This site asks a binder to do two jobs at once. The surface is crowded with lysines and arginines, which call for acidic partners, yet between them lie a phenylalanine and a loop of valine, leucine and prolines, which call for greasy, well-shaped ones. A binder that answers only the charge gives up the hydrophobic contact, and one that is only greasy leaves the positive charges unpaired.

The target is the DUF559 domain-containing protein from Plesiomonas shigelloides. Everything here, structures and outcomes alike, is computed; nothing has been measured in a binding experiment.

Target sequence: MLVMSEIEARRLLGGQSAIKAKPTSDAKNKKAQERKLRSEVFAQLVGLPKPVSEYVFHPTRKWRLDFAWPEYRLALEIHGGVYSGGRHTRGAGFTEDREKMNEAALLGWTVIEATAEQVRSGKLRGWVERALQRRRIGG

The binder is a minibinder of 86 residues. For the starting design, the model does not settle on any one way of docking.

Starting design: QSLYERKLKKAEELKIDLAELEEKEKKLKEIIEEHKKSGKGIKSEEEMEEIEDALDMAEFYIFWDKATLALTKEAIAAIEELMAQQ

A model of the two together, with the target as the first chain:
Amino acid sequence: MLVMSEIEARRLLGGQSAIKAKPTSDAKNKKAQERKLRSEVFAQLVGLPKPVSEYVFHPTRKWRLDFAWPEYRLALEIHGGVYSGGRHTRGAGFTEDREKMNEAALLGWTVIEATAEQVRSGKLRGWVERALQRRRIGG
Amino acid sequence: QSLYERKLKKAEELKIDLAELEEKEKKLKEIIEEHKKSGKGIKSEEEMEEIEDALDMAEFYIFWDKATLALTKEAIAAIEELMAQQ
């Protein structure tokens, strides 16, 4: 069964000769899920100040925050199953994520983290509204 | 600045941002369309993905600005109605 599945996939990919199976269908599916989740986050946040997507916050590292309000030093990191796959890498990926979050904190960022479920339930919007309200009033 | 003046300024800023986003959307669609017709202009699958992502983002920000502008216009109209009752 597993052997037939892999052979079938390779035949369906039009005779690609690469022994390293190209994860084109997995890569396309992951990309589609990332676009869907990004769309869901935007839909949840319409009416609030507009966030910047994929914001580089660090002066020397290429770390990105999924969504950011730089003027408020507020950001979002969204963790879906497949969507967050690059962050579930054991060892180095986990360690780098901790370094990223610590450096964001040291630079004065408040980072709200949410799962895809918390986006869809509306919990993320509630947290963002509270965070923005405090910053605008405190300003 | 009064609330009314802030809403007027916000509406103008949104209109300007929206015009810029719509021009960007137009240019990105033209790049994709020209590539479909000629097979030239986009050099790799990675570049095509980058252009499609940029188009997605432009369309999301256009939606955002349109929704926010509509709300801002409603607020302006409500304030103007109250001012006219004075």

On the target, the helical part of the site includes Lys31, Arg35, Arg38, Ser39, Phe42, Ala43, Leu45 and Arg136. The loop runs from Val46 to Ser53, with Lys50 in its middle. Each step below is compared with the incumbent, the best design so far, which at first is the starting design.

## Step 1: D53E/D65W

According to the prediction, the D53E/D65W variant binds the target worse than the incumbent, so neither mutation is kept. Both positions are on the binder's helix 2. Asp53 becomes a slightly longer acid, while Asp65 gives up its charge for a bulky aromatic ring. Neither the old nor the new side chains have a dependable docked position, so contacts cannot explain the loss. Removing an acid that could face a basic surface is one plausible cause.

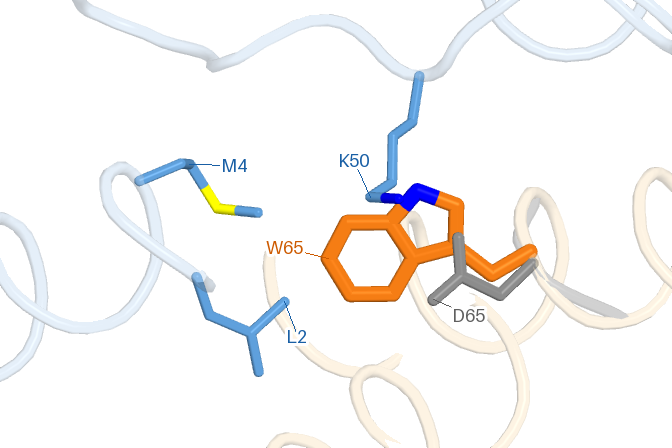
D65W in close-up, with the old side chain in gray, the new one in orange and the target's Leu2, Met4 and Lys50 in blue. In every panel, a dashed line is a polar contact in that particular model; the discussion ignores those that don't recur across predictions.

## Step 2: D56E/M57W

Following D56E/M57W, this binder is predicted to bind the target about as tightly as the incumbent, and the starting design stays in place. On helix 2, the new Glu56 lies against the target's Arg35 and forms a salt bridge with its Arg38. Trp57 covers the target's Arg38, Phe42 and Ser53. This chemistry looks suitable, with an acid beside arginine and an aromatic beside phenylalanine, but the contacts do not explain why it brings no predicted gain.

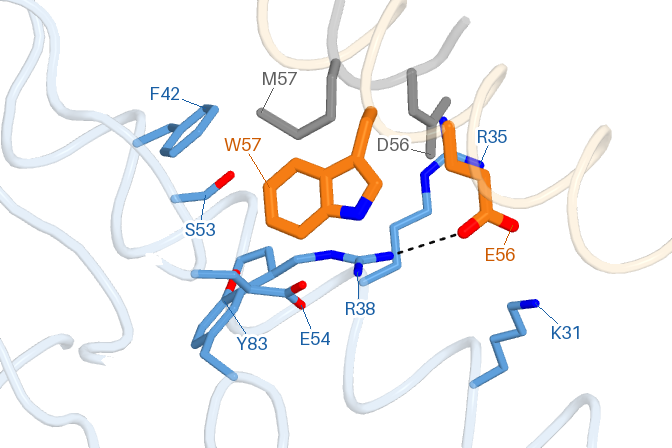
M57W and D56E beside the target's Arg35, Arg38, Phe42 and Ser53.

## Step 3: E33A

Note: E33A is expected to leave the complex with the target essentially unchanged, and it is not carried forward. Residue 33 is on the binder's helix 1. The mutation trims a charged side chain to a methyl group, and the new Ala33 has no lasting contact with the target. The position probably lies outside the interface, where losing one charge matters little.

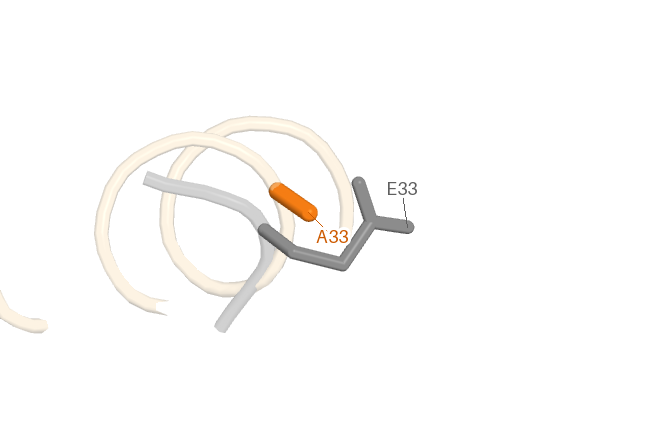
E33A on the binder's helix 1, with no target residue close enough to be drawn.

## Step 4: A67L

Binding to the target is what is examined for the A67L variant, and the predicted result is rough parity with the incumbent, which stays. Position 67 is on helix 2, and leucine makes it larger and greasier. Docking remains unsettled both before and after, so there are no reliable contacts from which to judge the extra bulk.

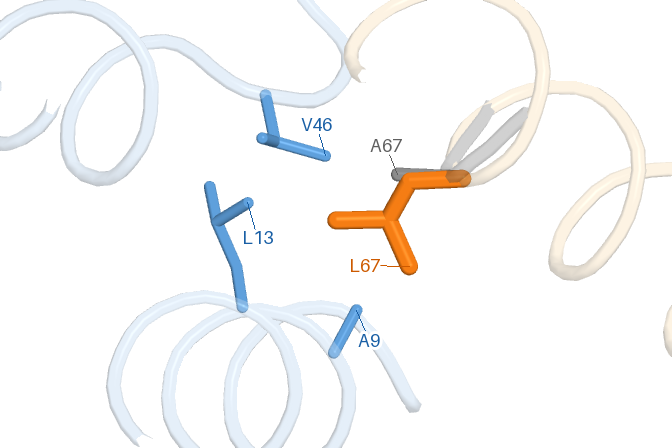
A67L, drawn with the target's Ala9, Leu13 and Val46.

## Step 5: M57E/F60M

According to the prediction, the M57E/F60M variant binds the target better than the incumbent. Both mutations are carried forward, and this design becomes the new incumbent. On helix 2, Glu57 makes only slight contact with the target's Ser53, while Met60 rests against its Phe42. An acid at 57 probably suits the nearby arginines better than methionine does. Since the two mutations arrive together, the gain cannot be assigned to either one.

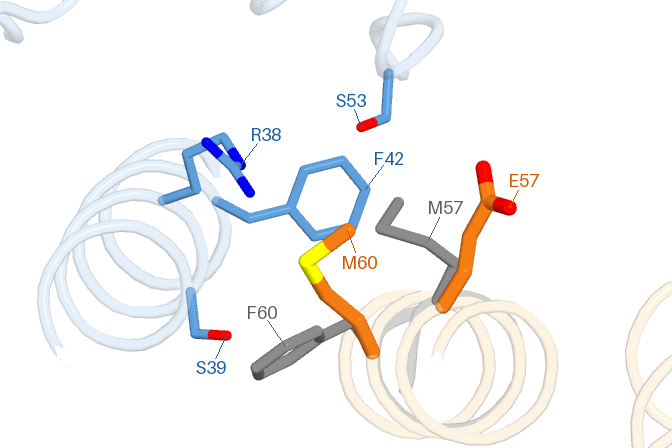
F60M and M57E beside the target's Arg38, Ser39, Phe42 and Ser53.

## Step 6: D56P/E57K

Following D56P/E57K, this binder is predicted to bind the target about as tightly as the incumbent, which remains in place. In the incumbent, Asp56 forms a salt bridge with the target's Arg35. Pro56 still lies against that arginine but cannot pair with its charge. Lys57, in turn, forms a salt bridge with the target's Glu54, and the whole pose moves. One ionic contact may be making up for the other.

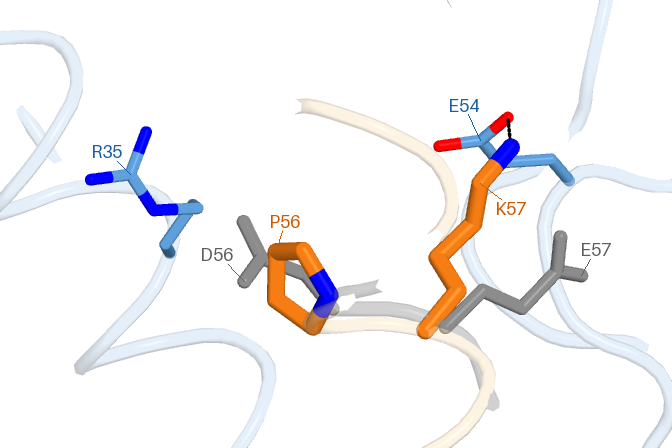
D56P and E57K, with the target's Arg35 and Glu54.

## Step 7: D56N/M60F

Note: D56N/M60F is expected to weaken the complex with the target, so the incumbent keeps Asp56 and Met60. Before the change, Asp56 pairs with the target's Arg35 and Met60 covers its Phe42. Afterwards, neither new side chain has a dependable position. Asparagine has no charge to offer an arginine, which may account for part of the loss, but this step cannot separate its effect from that of Phe60.

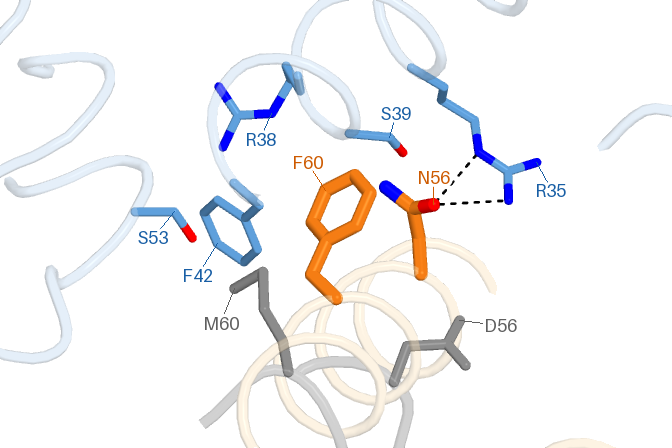
M60F and D56N near the target's Arg35, Arg38, Ser39, Phe42 and Ser53.

## Step 8: E49L/Y61R

Binding to the target is what is examined for the E49L/Y61R variant, and the predicted result is a large loss relative to the incumbent, which is unchanged. Both residues are on helix 2. Glu49 has only a light contact with the target's Lys31. Tyr61 does more: it lies against the target's Phe42 and Lys50, and its side chain hydrogen-bonds to the backbone of Ser53. With the mutations, the docking is no longer clear. Arginine would bring positive charge close to Lys50, a likely source of repulsion, though the two changes are not tested apart.

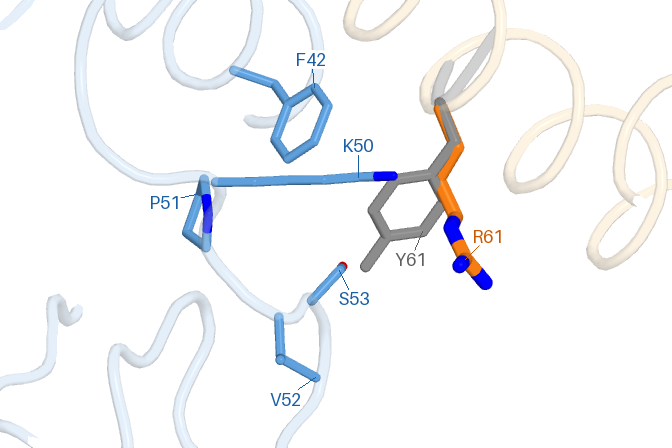
Y61R in close-up, with the target's Phe42, Lys50, Pro51, Val52 and Ser53.

## Step 9: D65W/A67I

According to the prediction, the D65W/A67I variant binds the target far worse than the incumbent, and neither mutation is kept. In the incumbent, Asp65 forms a salt bridge with the target's Lys50, and the small Ala67 sits against its Val46. Once both are replaced, no dependable docking remains. Tryptophan cannot replace the lost negative charge, and isoleucine may be too large for its place, but the shares of the two mutations are unknown.

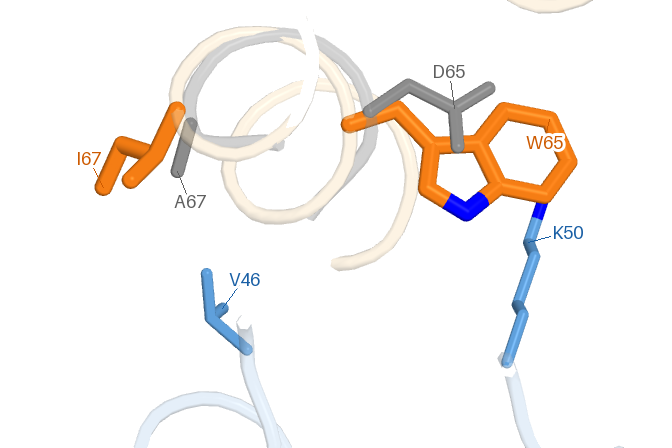
D65W and A67I beside the target's Val46 and Lys50.

## Step 10: D17L/D65Y

Following D17L/D65Y, this binder is predicted to bind the target less tightly, and the incumbent stays. Asp17 on helix 1 and Asp65 on helix 2 both form salt bridges with the target's Lys50, so the binder meets this lysine from two helices. Leucine and tyrosine leave it without either charged partner, which probably contributes to the loss. Neither new side chain has a settled contact.

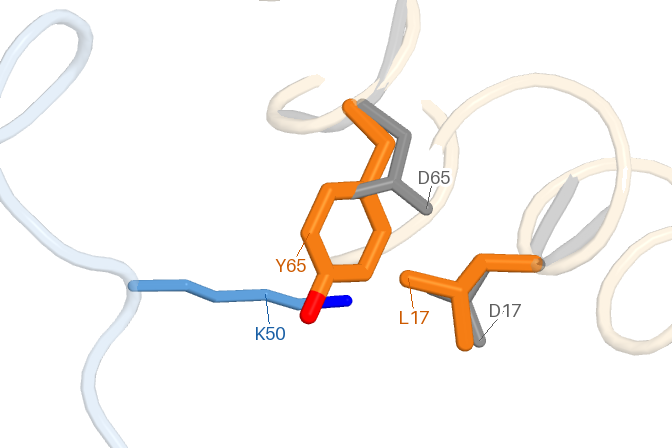
D65Y and D17L around the target's Lys50.

## Step 11: E25Q

Note: E25Q is expected to leave the complex with the target about as strong as before, and it is not carried forward. Residue 25 is on helix 1 and has no lasting target contact as either glutamate or glutamine. The pose does shift, and the binder's Asp53 now forms a salt bridge with the target's Arg35. That extra contact comes with no predicted gain, and the contacts do not show why.

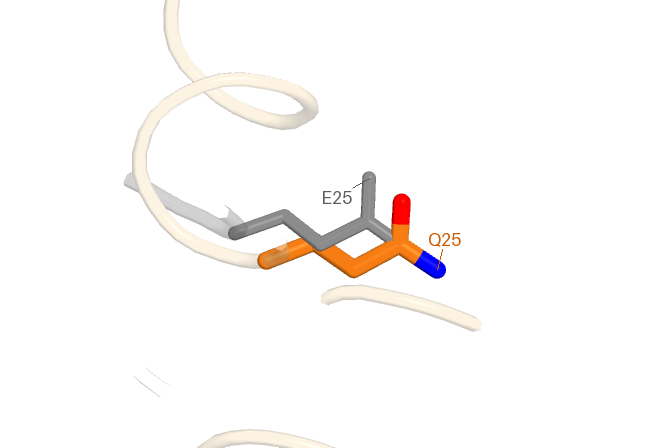
E25Q on helix 1, with no target residue close enough to be drawn.

## Step 12: K10Q

Binding to the target is what is examined for the K10Q variant, and the predicted result is near parity with the incumbent, which still has Lys10. This helix 1 position makes no lasting contact with the target before or after the change, although the pose shifts. Exchanging a positive charge for a neutral polar group probably matters little while the side chain stays clear of the target.

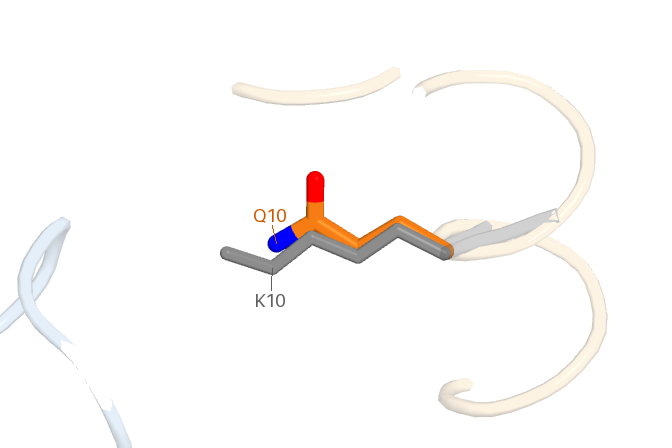
K10Q on helix 1, with no target residue close enough to be drawn.

## Step 13: K10Q/A19P

According to the prediction, the K10Q/A19P variant binds the target far better than the incumbent. Both mutations are carried forward in a new incumbent. The pose shifts, and the side chain of Gln10 now hydrogen-bonds to the backbone of the target's Leu48. On helix 2, Met60 extends its contact to the target's Arg38 and Ser39. One less welcome feature appears: the binder's Arg6 comes close to the target's Arg136, which has the same charge.

K10Q alone has just shown no clear gain, so the improvement seems to need Pro19. That residue has no lasting target contact itself, so any effect is probably indirect, through the shape of helix 1. A19P alone is untested.

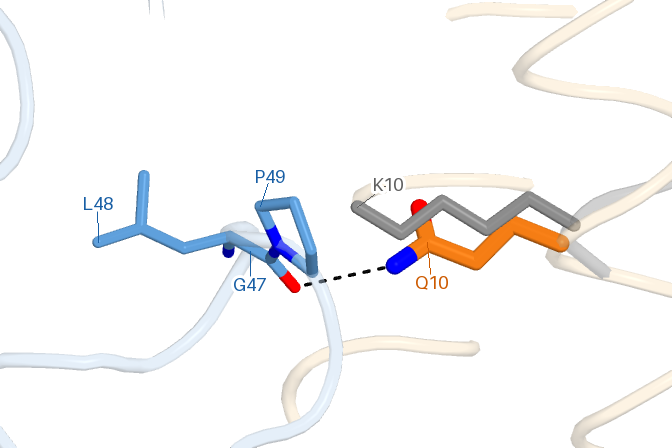
K10Q in close-up, with the target's Gly47, Leu48 and Pro49.

## Step 14: E34D/A67Q

Following E34D/A67Q, this binder is predicted to bind the target much less tightly, and the incumbent stays as it is. Residue 34, on helix 1, has no lasting target contact in either form. Gln67 still lies against the target's Val46, as Ala67 does, but the hydrogen bond from Gln10 to the backbone of Leu48 disappears. A longer, polar side chain may suit the greasy valine poorly. Even so, the contacts do not fully explain so large a loss, and the mutations are not separated.

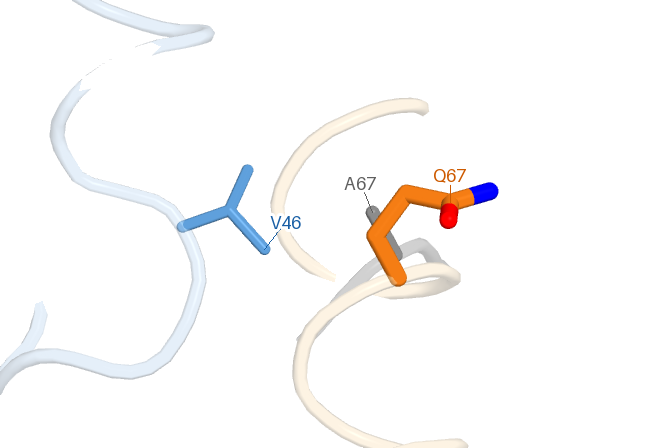
A67Q beside the target's Val46.

## Step 15: M60F

Note: M60F is expected to strengthen the complex with the target, and this variant becomes the incumbent. Methionine and phenylalanine at 60 cover the same target residues: Arg35, Arg38, Ser39 and Phe42. An aromatic ring probably suits this mix of phenylalanine and arginine better than a flexible chain. Nearby, the binder's Glu57 gains a salt bridge with the target's Arg38 and contact with its Phe42, while Asp65 loses its salt bridge with Lys50.

Here the mutation stands alone, so the predicted gain belongs to it in this background. It also suggests that D56N, rather than Phe60, may be the weak part of D56N/M60F, although that pair was tried before Gln10 and Pro19 were in place.

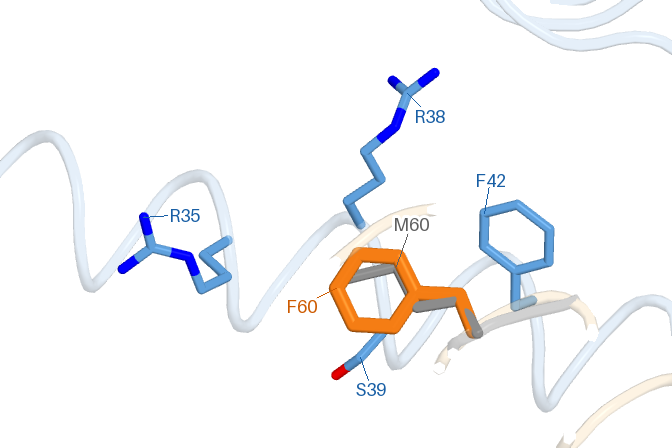
M60F against the target's Arg35, Arg38, Ser39 and Phe42.

## Step 16: I31A

Binding to the target is what is examined for the I31A variant, and the predicted result is about level with the incumbent, which keeps Ile31. This helix 1 residue has no lasting contact with the target, either as isoleucine or as alanine. Cutting back a side chain that does not take part in the interface probably costs it little.

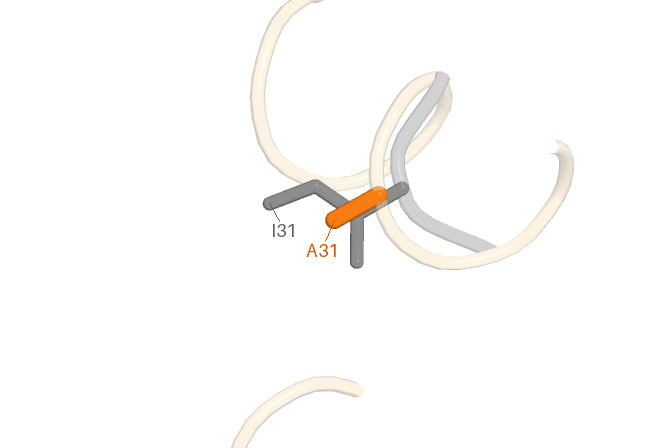
I31A on helix 1, with no target residue close enough to be drawn.

## Step 17: Y61V/A67P

According to the prediction, the Y61V/A67P variant binds the target far worse than the incumbent, and both mutations are dropped. Tyr61 lies against the target's Phe42, Lys50 and Ser53, and its side chain hydrogen-bonds to the backbone of Pro51 and Ser53. Valine has neither the ring nor the hydroxyl needed to do this. Proline at 67 may also disturb helix 2, where Ala67 meets the target's Val46. No dependable docking survives, and the two effects cannot be separated.

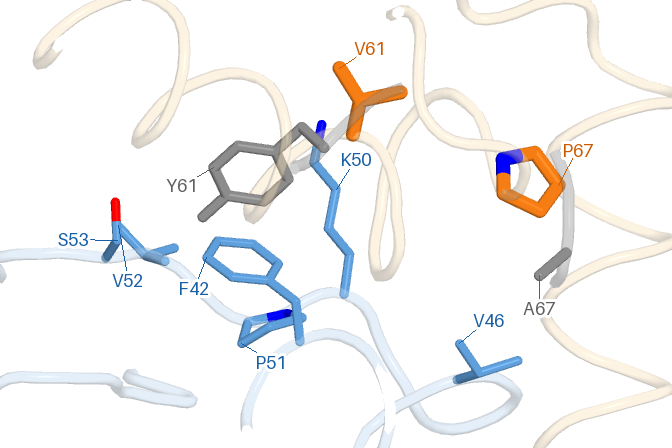
Y61V and A67P, with the target's Phe42, Val46, Lys50, Pro51, Val52 and Ser53.

## Step 18: D17Y/F63Y

Following D17Y/F63Y, this binder is predicted to bind the target far less tightly, and the incumbent remains. Asp17 on helix 1 forms a salt bridge with the target's Lys50, and Phe63 on helix 2 sits against its Ala43. Neither replacement has a dependable contact. Tyr17 lacks the acid's charge, and Tyr63 adds a polar hydroxyl next to a greasy neighbor; either could hurt, and the pair does not show which matters more.

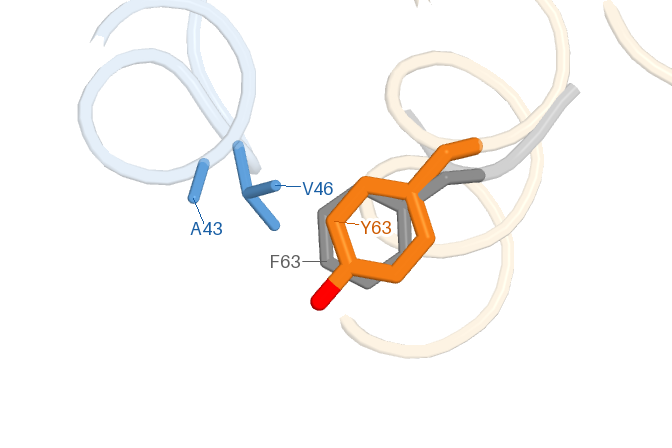
F63Y beside the target's Ala43 and Val46.

## Step 19: D56E/W64Y

Note: D56E/W64Y is expected to weaken the complex with the target, so Asp56 and Trp64 stay. Glu56 keeps the contact and salt bridge with the target's Arg35. Trp64 spans the target's Phe42, Leu45, Val46, Pro49, Lys50 and Pro51, and its side chain hydrogen-bonds to the backbone of Leu45. Tyr64 keeps most of this and adds hydrogen bonds to the backbone of Leu48 and Pro49, but loses the contact with Pro49's side of the loop. The smaller ring probably fills the site less well, though the pose also shifts and the pair is not separated.

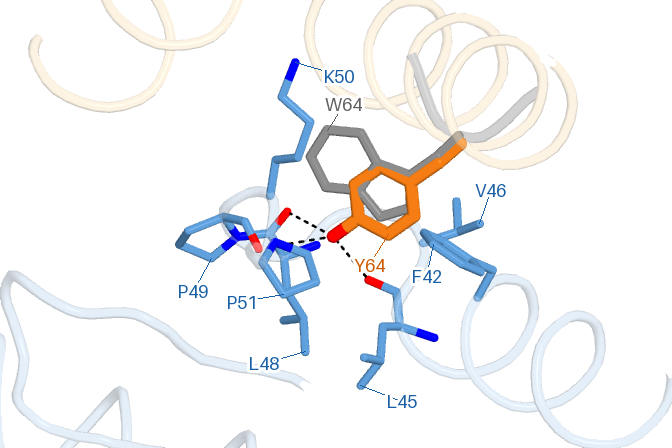
W64Y among the target's Phe42, Leu45, Val46, Leu48, Pro49, Lys50 and Pro51.

## The best design

The overall best is the M60F design from step 15. Compared with the start, it carries K10Q, A19P and M57E; position 60 is back to its original phenylalanine. It is predicted to bind far better than the starting design, and its docking is now modelled with confidence.

Final design: QSLYERKLKQAEELKIDLPELEEKEKKLKEIIEEHKKSGKGIKSEEEMEEIEDALDEAEFYIFWDKATLALTKEAIAAIEELMAQQ

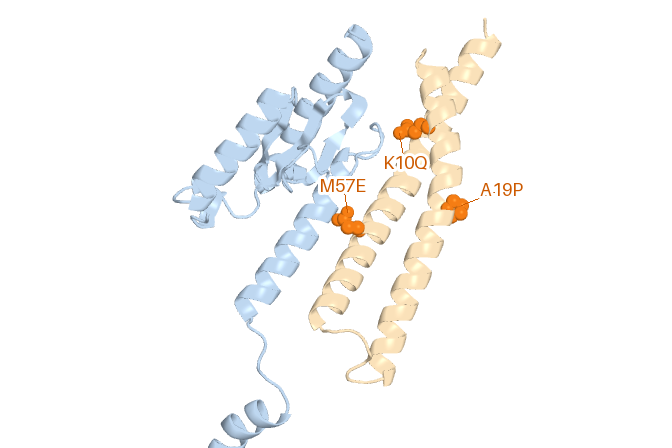
The whole final complex, with the target in pale blue, the binder in pale orange and the side chains that differ from the start as orange spheres.

## What this target wants from a binder

The predictions favor a greasy, largely aromatic stripe on helix 2, flanked by acids. Phe60 has the clearest support, because it beats methionine when changed alone. Tyr61 should keep both its ring and its hydroxyl: arginine and valine there each accompany a large predicted loss. Phe63 and Trp64 also look worth keeping, although their tyrosine versions were tried only alongside other mutations.

Position 67 faces the target's Val46 and seems to prefer a small residue. Isoleucine, glutamine and proline all appear in variants with large losses, each with a partner. Leucine alone makes little difference, but that was in the starting design, before docking was settled.

Acids suit the basic rim. In the final model, Glu49 and Asp53 pair with the target's Lys31, Asp56 with Arg35, Glu57 with Arg38, and Asp17 with Lys50. The support is uneven. Replacing Asp17 or Asp65 with an uncharged residue goes with a loss every time, always in company, whereas D56P/E57K costs nothing clear. No single salt bridge is therefore shown to be essential.

On helix 1, Gln10 can reach the loop backbone at Leu48, but its value appears only together with Pro19. Proline depends on its place: it accompanies a large gain at 19, no clear change at 56 and a large loss at 67.

What to avoid is positive charge facing the target's lysines and arginines, loss of the aromatic stripe, and bulk or polarity at 67. The binder's Arg6, close to the target's Arg136, remains an untested spot for improvement.